Reshaping an antibody against a peptidyl-prolyl isomerase

The surface this antibody covered on its target, a gammaproteobacterial peptidyl-prolyl cis-trans isomerase, was mostly loop, edged by strands and a short helix. It mixed charged side chains with exposed aromatic ones. The structures and binding effects described here are computed estimates that experiments would have to confirm.

The target sequence was: MIRFETSHGAFVVELFPKEAPITVENFQRYVDDGHFDGTIFHRIVPGFVIQGGGFTADFVNKRTRAPISNEAQNGLKNLRGTLSMARTSDINSATSQFFVNLADNAFLDHGPRDFGYAVFGRSPYGC

The starting antibody Fv was: VH: QVQLQQSGSEMARPGASVKLPCKASGDTFTSYYLHWVKQRHGHGPEWIGNIYPGEGLTNYAEKFKNKVTLTVDRSSRTVYMHLSRLTSEDSAVYYCTRGEGDAYLAYWGQGTSLTVSS VL: DILMTQTPLSLPVSLGDQASISCRSSQNLFYLPLGDSLEWYLQRPGQSPKLLIYKVSNRASGVPDRFSGSGSGTDFTLKISRVEAEDLGIYYCFQDSGKSITFGGGTKLEIK

Structure prediction before any mutation:
């Protein structure tokens, strides 16, 4: 369980290390390094997602470690309240940015159409 | 520098099958979906489908599901588009294309012109 | 599927004119990883399509600053501030919403 303190209150994240071991280890290392301190949710799409973990309030992109392999095949779904890794069109490009699903976003799940986005945690009831 | 190399021209008879190559060079072959696009003369492009070369996962537009099969040979860094039961409607230029960073279709092959005629 | 409608179908111009090309999607374009996935391409006669703009407004490498993209939701625009001869050809918009992948029908930019 990890607690985030934000300007809009606190929320708690439960991680899924069995299903997403690489992603959880990567996320935990950013947490332990204080990487998320001073970051904002820089992209908010009502009814879809909120995204953060990369930019400060001054819109400066914080330096990251090397990207990680995508674990979207882990069987976890992008259901409302889950956390997933943001990335580029490079399937294996996730670093520190993540999003919280605000709805059940099945089209983000691993499948034939798209490799998908790796779910690695959840926030209990919407925070 | 990413390059997608395609054959220039292909000829086929109605009812036959053809196999169109797209050879990738320049960077990691297994990090991006590779897309195929059909363009008939005088028409706009149509998305055919894509393949993830790392695992061979394929996705096809409904119109092309029974016409096209995408395969990959990782050792030669080549994706193949197989077209079956050819008709004159399959005469077109076929492009392979892939993303780069935030762009979805950043690099394009030169296209293969397929002519199906009796 | 999400339909992409381009207008006009043909846009006759004189060199040096400003040009504006519209693309309308049948549904809002939402993406987590890339933002709106709206891209613009130019296809010159006898050539492959070439990426001009990605994520609505970002110019691809080597694309002159006379090209600009804008829009949101369902309405998107490509503008050329001063048309040059190498800008002639057919312009296509494209989207990958995560739900479908489609192109617009094209807009031919040609000399009057």
């Amino acid at each position: 369980m990890i607690r985030f303190e934000t300007s809009h209150g606190a929320f708690v994240v439960e991680l899924f290390p069995k299903e997403a071991p690489i992603t959880v280890e990567n996320f935990q290392r950013y947490v332990d390094d204080g990487h998320f301190d001073g970051t904002i949710f820089h992209r908010i799409v009502p009814g879809f997602v909120i995204q953060g973990g990369g930019f400060t309030a001054d819109f400066v992109n914080k330096r990251t470690r090397a990207p990680i392999s995508n674990e979207a095949q882990n069987g976890l779904k992008n259901l409302r309240g889950t956390l997933s890794m943001a990335r580029t069109s490079d399937i294996n490009s996730a670093t520190s940015q993540f999003f919280v699903n605000l709805a059940d976003n099945a089209f983000l799940d691993h499948g034939p159409r798209d490799f998908g986005y790796a779910v690695f945690g959840r926030s209990p009831y919407g925070c | 520098q990413v390059q997608l190399q395609q054959s220039g021209s292909e000829m086929a008879r109605p009812g036959a099958s053809v196999k169109l190559p797209c050879k990738a060079s320049g960077d990691t072959f297994t990090s991006y979906y590779l897309h195929w696009v059909k363009q008939r003369h005088g028409h706009g492009p149509e998305w055919i489908g894509n393949i993830y070369p790392g695992e061979g996962l394929t996705n096809y537009a409904e119109k092309f599901k029974n016409k096209v099969t995408l395969t990959v040979d990782r050792s030669s860094r080549t994706v193949y588009m197989h077209l079956s039961r050819l008709t004159s409607e399959d005469s077109a230029v076929y492009y392979c294309t892939r993303g780069e960073g935030d762009a979805y279709l950043a690099y394009w092959g030169q296209g293969t012109s397929l002519t199906v005629s009796s | 599927d999400i339909l992409m409608t381009q207008t006009p179908l043909s846009l006759p111009v004189s060199l040096g004119d400003q040009a504006s090309i519209s693309c309308r999607s049948s549904q809002n374009l939402f993406y987590l990883p890339l933002g709106d996935s709206l891209e613009w391409y130019l296809q010159r006669p006898g050539q492959s399509p070439k990426l001009l703009i990605y994520k609505v407004s970002n110019r691809a490498s080597g694309v002159p600053d006379r090209f600009s993209g804008s829009g949101s939701g369902t309405d998107f625009t490509l503008k050329i501030s001063r048309v040059e001869a190498e800008d002639l050809g057919i312009y296509y918009c494209f989207q990958d919403s995560g739900k479908s992948i489609t192109f617009g029908g094209g807009t031919k930019l040609e000399i009057k």

Residues are numbered sequentially along each chain. At the outset, the heavy chain lay against the target's S89 to I91 and R113 to F115, while the light chain reached R43, V45, F48 and F107. Each round mutated the best design so far, called the working design.

Round 1 made heavy-chain Y104->W in CDR-H3, where the tyrosine had no steady contact with the target. The variant was predicted to bind better, and it became the working design. The tryptophan packed against the target's S89, suggesting that its larger ring bridged a gap the tyrosine had left.

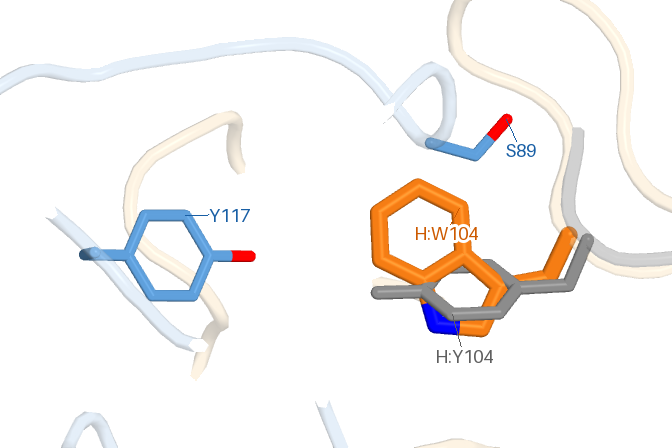
Heavy-chain Y104->W near target S89 and Y117, with the old side chain gray, the new one orange and target residues blue. Here and below, any dashes link polar atoms that lie close in one sampled model; the text follows the consensus of the predictions, so the two can differ.

Round 2 tried heavy-chain Y32->F/Y33->H in CDR-H1. Y32 rested on the target's S89 and D90, while Y33 packed on I91 and R113 to F115 and made backbone-directed hydrogen bonds to G111, P112 and F115. With the pair in place, predicted binding was stronger, and both were kept. F32 held the same contacts, H33 retained only D114 and F115, and heavy-chain E55 gained packing on F115. A smaller residue at 33 may have eased crowding, though neither mutation was tested alone.

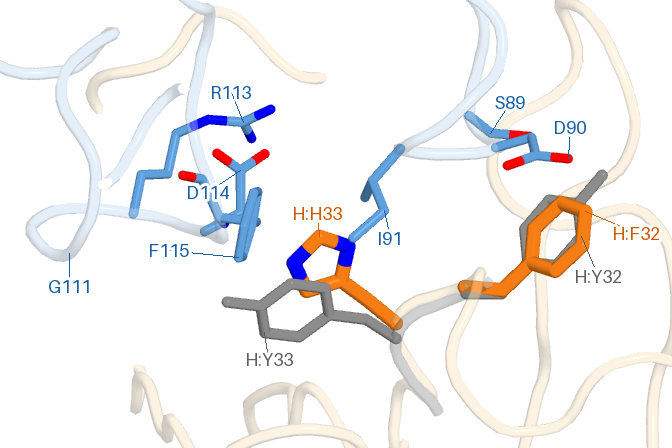
Heavy-chain Y32->F/Y33->H beside target S89, D90, I91, D114 and F115.

Round 3 moved to CDR-L1 with light-chain F30->Y/L32->S. F30 had no stable contact in the working design, and L32's backbone hydrogen-bonded to the target's R43. The modelled interaction was neither stronger nor weaker, so the working design stood. Both new residues bonded to R43 through their backbones, but light-chain P33 and L34 lost packing on the target's F99 and R87. Gains and losses may have cancelled.

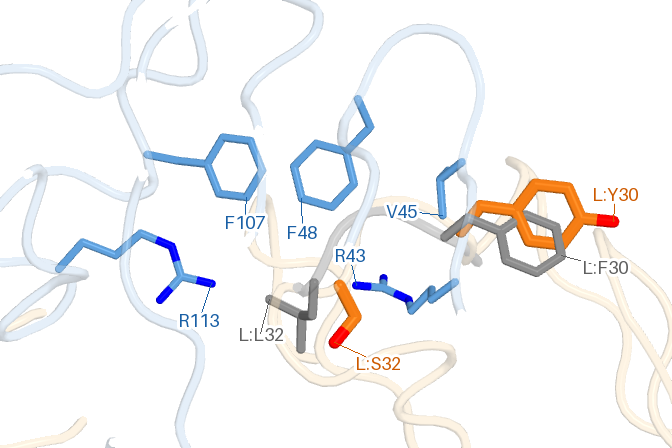
Light-chain F30->Y/L32->S near target R43, V45 and F48.

Round 4 made light-chain F30->L/P33->S. Unlike the idle F30, P33 packed on the target's F48, F99, L108 and Y117, and its backbone bonded to R43 and Q51. This variant was predicted to bind far worse and was dropped. L30 only grazed R43 and V45, S33 kept just the R43 bond, and light-chain L32 lost its own, although L34 found new packing. Proline both stiffens a loop and offers a nonpolar ring, so its removal from that hydrophobic patch was the likelier cause.

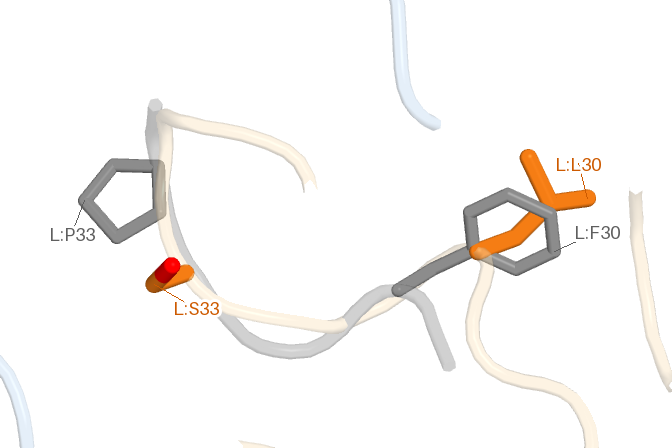
Light-chain F30->L/P33->S, with the old binder laid onto the new pose.

Round 5 paired heavy-chain Y52->F in CDR-H2 with light-chain G98->L in CDR-L3. Y52 lay on the target's I91 and F115, and G98 brushed F107 and R113. With these in place, computed binding was about the same, and neither was kept. F52 preserved the packing, hinting that the hydroxyl was dispensable at this stage. L98 packed on F107 and L108 and bonded to R113 through its backbone, extra contacts that brought no evident gain.

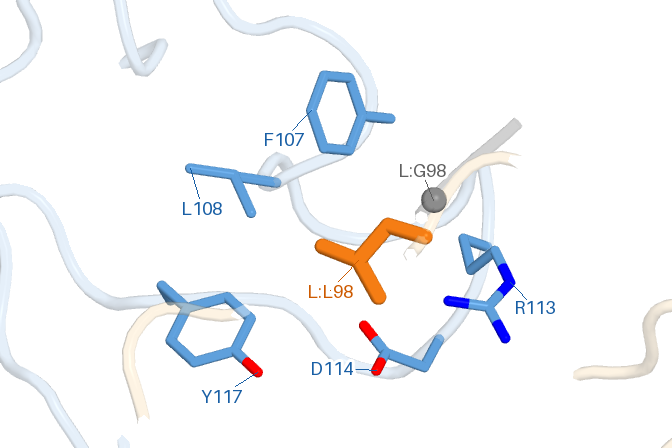
Light-chain G98->L among target F107, L108, R113, D114 and Y117.

Round 6 revisited three positions with light-chain F30->Q/L32->S/G98->Q. As before, F30 lacked a steady partner, L32's backbone held the target's R43, and G98 skimmed F107 and R113. The trio made the predicted interaction stronger and was carried forward. Q30 packed on V45 and joined S32 in backbone bonding to R43, while Q98 packed on F107 and made a backbone bond to R113. Glutamine can pack with its stem while leaving a polar tip exposed, which may suit these partly charged sites, but no single mutation could be credited.

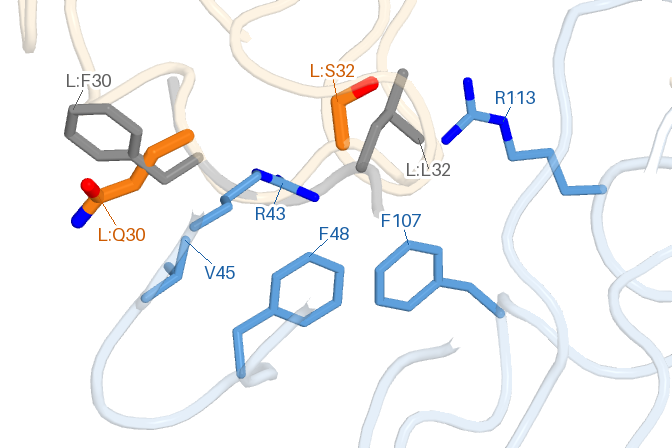
Light-chain F30->Q/L32->S near target R43, V45 and F48.

Round 7 tried heavy-chain N50->H/E100->K. N50, in CDR-H2, scarcely reached the target's R113 and D114, and E100, in CDR-H3, bonded to S89 through its backbone. The variant was expected to bind better and became the working design. H50 hydrogen-bonded to the backbone of R113, and K100 kept the S89 bond. Histidine's longer reach may have helped, as may a positive charge near a loop carrying the target's D90.

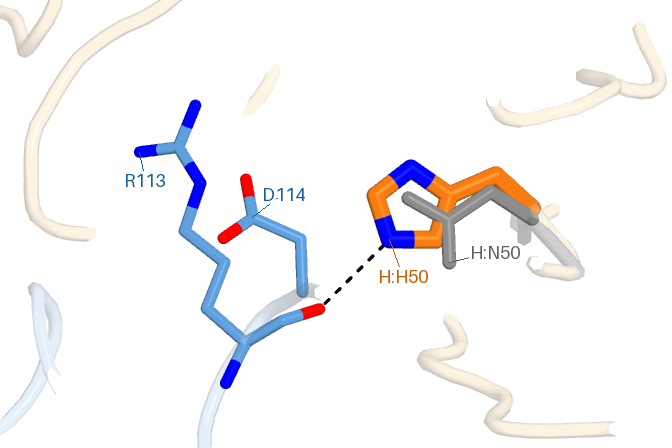
Heavy-chain N50->H beside target R113 and D114.

Round 8 combined heavy-chain Y52->K with light-chain G35->F in CDR-L1. Y52 spanned the target's I91 and F115, while G35 made only glancing contact with R43. With both in place, predicted binding was much weaker, and they were discarded. K52 touched only F115, heavy-chain H33 lost I91, and heavy-chain E55 lost its bond to H110. F35 gained nothing. Lysine was presumably a poor substitute for a flat ring between hydrophobic residues, though replacing the glycine could also have strained the light-chain loop.

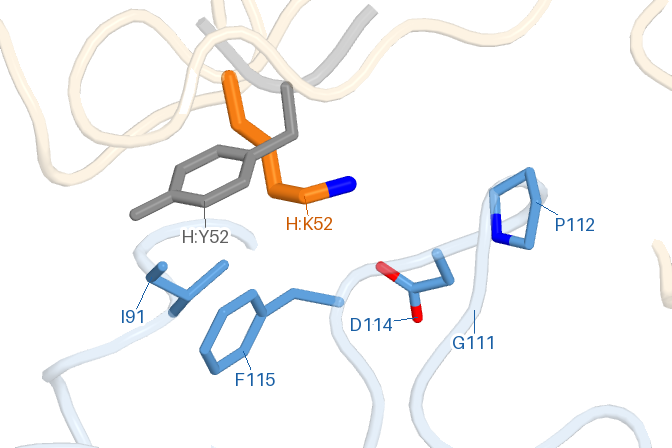
Heavy-chain Y52->K near target I91, D114 and F115.

Round 9 made heavy-chain F32->Y/H33->A and light-chain S97->T in CDR-L3. F32 sat on the target's S89 and D90, H33 packed on I91, D114 and F115 and bonded to the F115 backbone, and S97 grazed R113. The modelled interaction grew stronger, and all three were kept. Y32 packed as before, T97 brushed F107, and A33 had no steady contact. Heavy-chain H50 lost its R113 bond, but in the same chain Y52 gained packing and a hydrogen bond with D114, and S31 bonded to N92. Shrinking residue 33 again may have let its neighbours settle closer.

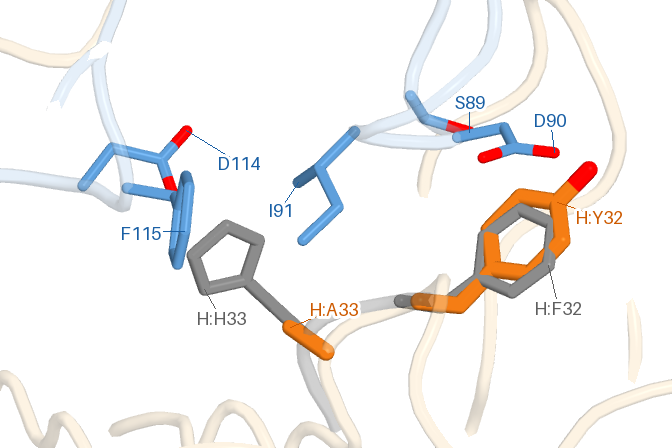
Heavy-chain F32->Y/H33->A near target S89, D90, I91, D114 and F115.

Round 10 tried heavy-chain N59->E in CDR-H2 with light-chain T97->Q/K99->P. N59 packed on the target's R113 and bonded to its backbone, T97 lightly touched F107, and K99 packed on F107 and made a backbone bond to R113. The variant was predicted to bind worse and was set aside. E59 kept only the packing, Q97 and P99 had no steady contacts, and two contacts with D114 disappeared. Heavy-chain H50 regained its R113 bond, but two others had gone, which may explain the decline.

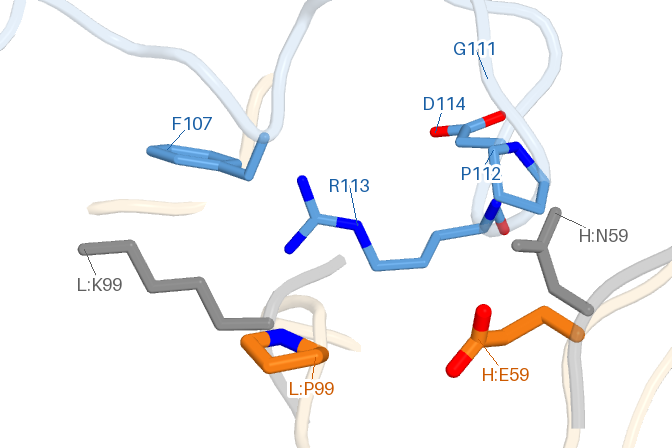
Heavy-chain N59->E and light-chain K99->P around target F107, R113 and D114.

Round 11 made heavy-chain Y52->L/N59->V/G101->T. Y52 engaged the target's I91, D114 and F115, N59 held R113, and G101, in CDR-H3, bonded to S89 through its backbone. With these in place, computed binding was weaker, so the working design stayed. T101 added a backbone bond to T88, and V59 packed on P112 and R113 but lost the hydrogen bond. L52 reached only F115, as lysine had, again suggesting that spanning this site took an aromatic ring.

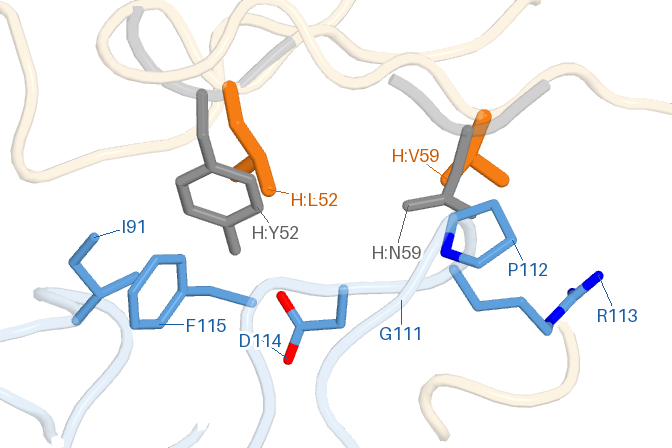
Heavy-chain Y52->L/N59->V near target I91, P112, R113, D114 and F115.

Round 12 combined heavy-chain S31->T in CDR-H1 with light-chain Y31->M/L34->N in CDR-L1. S31 bonded to the target's I91 backbone and N92, Y31 packed on V45 and F48 and bonded to the P46 backbone, and L34 rested on T88. The set made the predicted interaction weaker and was not kept. T31 traded the N92 bond for one to D90 and added packing, N34 left T88 to bond with Y117, and M31 kept only F48. Losing the tyrosine's ring and hydroxyl plausibly outweighed the gains.

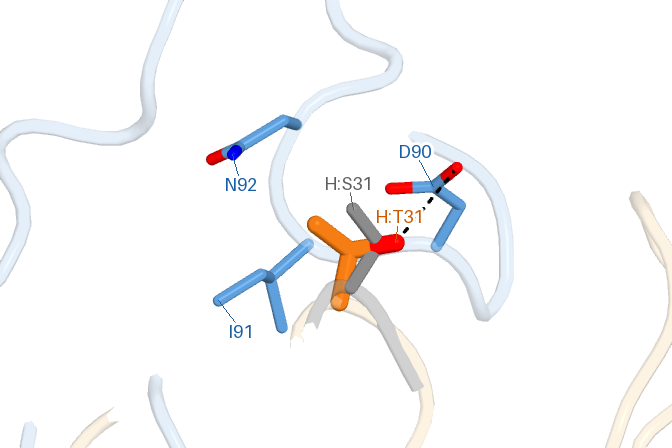
Heavy-chain S31->T beside target D90, I91 and N92.

Round 13 tried heavy-chain D102->Q in CDR-H3 with light-chain L34->Q/T97->E. D102 grazed the target's T88, L34 packed on it, and T97 skimmed F107. This variant was expected to bind worse and was dropped. Both glutamines packed on T88, with Q34 also bonding to its backbone. Light-chain E97 and Q98 made backbone bonds to R113, but K99 lost both F107 and R113, and Q98 lost its packing on D114. That rearrangement of CDR-L3 may have cost more than T88 repaid.

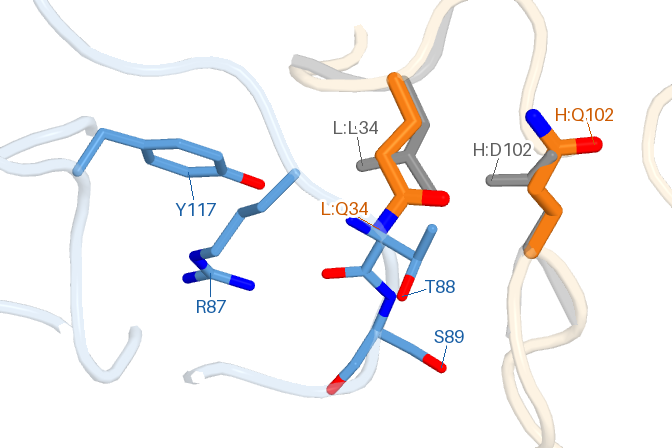
Heavy-chain D102->Q and light-chain L34->Q near target R87, T88, S89 and Y117.

Round 14 made heavy-chain A103->Y in CDR-H3, where the alanine's backbone bonded to the target's S89. With tyrosine in place, predicted binding was weaker, and the alanine stayed. The bond survived and the ring found no partner, so the contacts did not explain the loss.

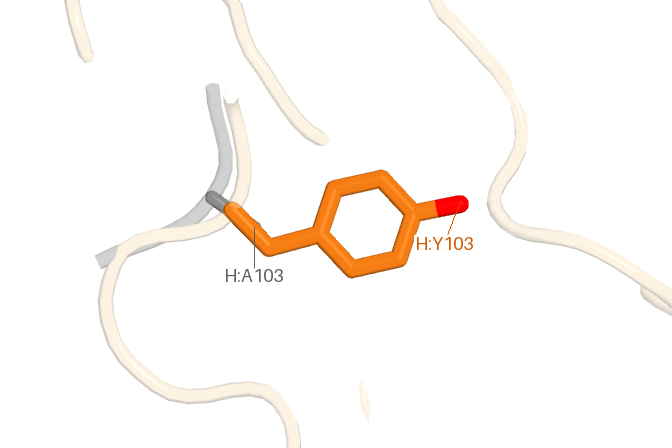
Heavy-chain A103->Y in close-up.

The best design overall came from round 9, with a confidently modelled interface and far better predicted binding than the start. It carried heavy-chain Y33->A/N50->H/E100->K/Y104->W and light-chain F30->Q/L32->S/S97->T/G98->Q.

Its sequence was: VH: QVQLQQSGSEMARPGASVKLPCKASGDTFTSYALHWVKQRHGHGPEWIGHIYPGEGLTNYAEKFKNKVTLTVDRSSRTVYMHLSRLTSEDSAVYYCTRGKGDAWLAYWGQGTSLTVSS VL: DILMTQTPLSLPVSLGDQASISCRSSQNLQYSPLGDSLEWYLQRPGQSPKLLIYKVSNRASGVPDRFSGSGSGTDFTLKISRVEAEDLGIYYCFQDTQKSITFGGGTKLEIK

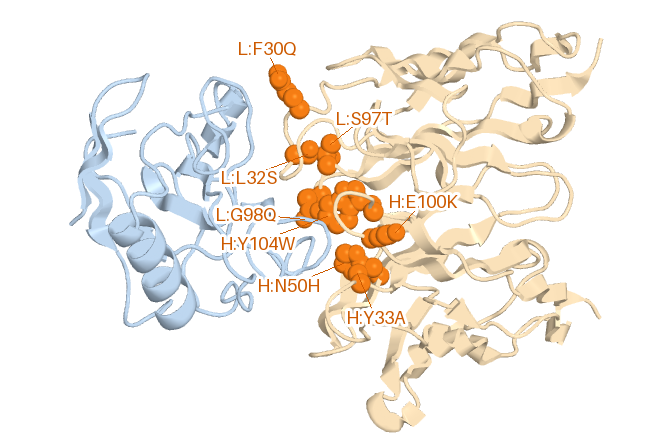
The final complex, with the target pale blue, the binder pale orange and side chains that differ from the start as orange spheres.

Against this target, the predictions favor surrounding its S89 with backbone hydrogen bonds from heavy-chain G101 and A103 and with tryptophan at heavy-chain 104. The target's I91, D114 and F115 appear to want an aromatic ring at heavy-chain 52, ideally tyrosine, with a small residue at 33. Its R113 suits the polar heavy-chain N59 and the backbone of light-chain K99, which shares F107 with light-chain Q98. Around the target's R43, the models favor backbone bonds from light-chain Q30, S32 and P33, with light-chain Y31 and P33 covering the nearby hydrophobic residues.

The predictions argue against bulk at heavy-chain 103, nonaromatic residues at heavy-chain 52, and replacing heavy-chain N59 or light-chain Y31, P33, L34 or K99. Only the findings at heavy-chain 103 and 104 came from single mutations, so the rest remain inferences from combinations.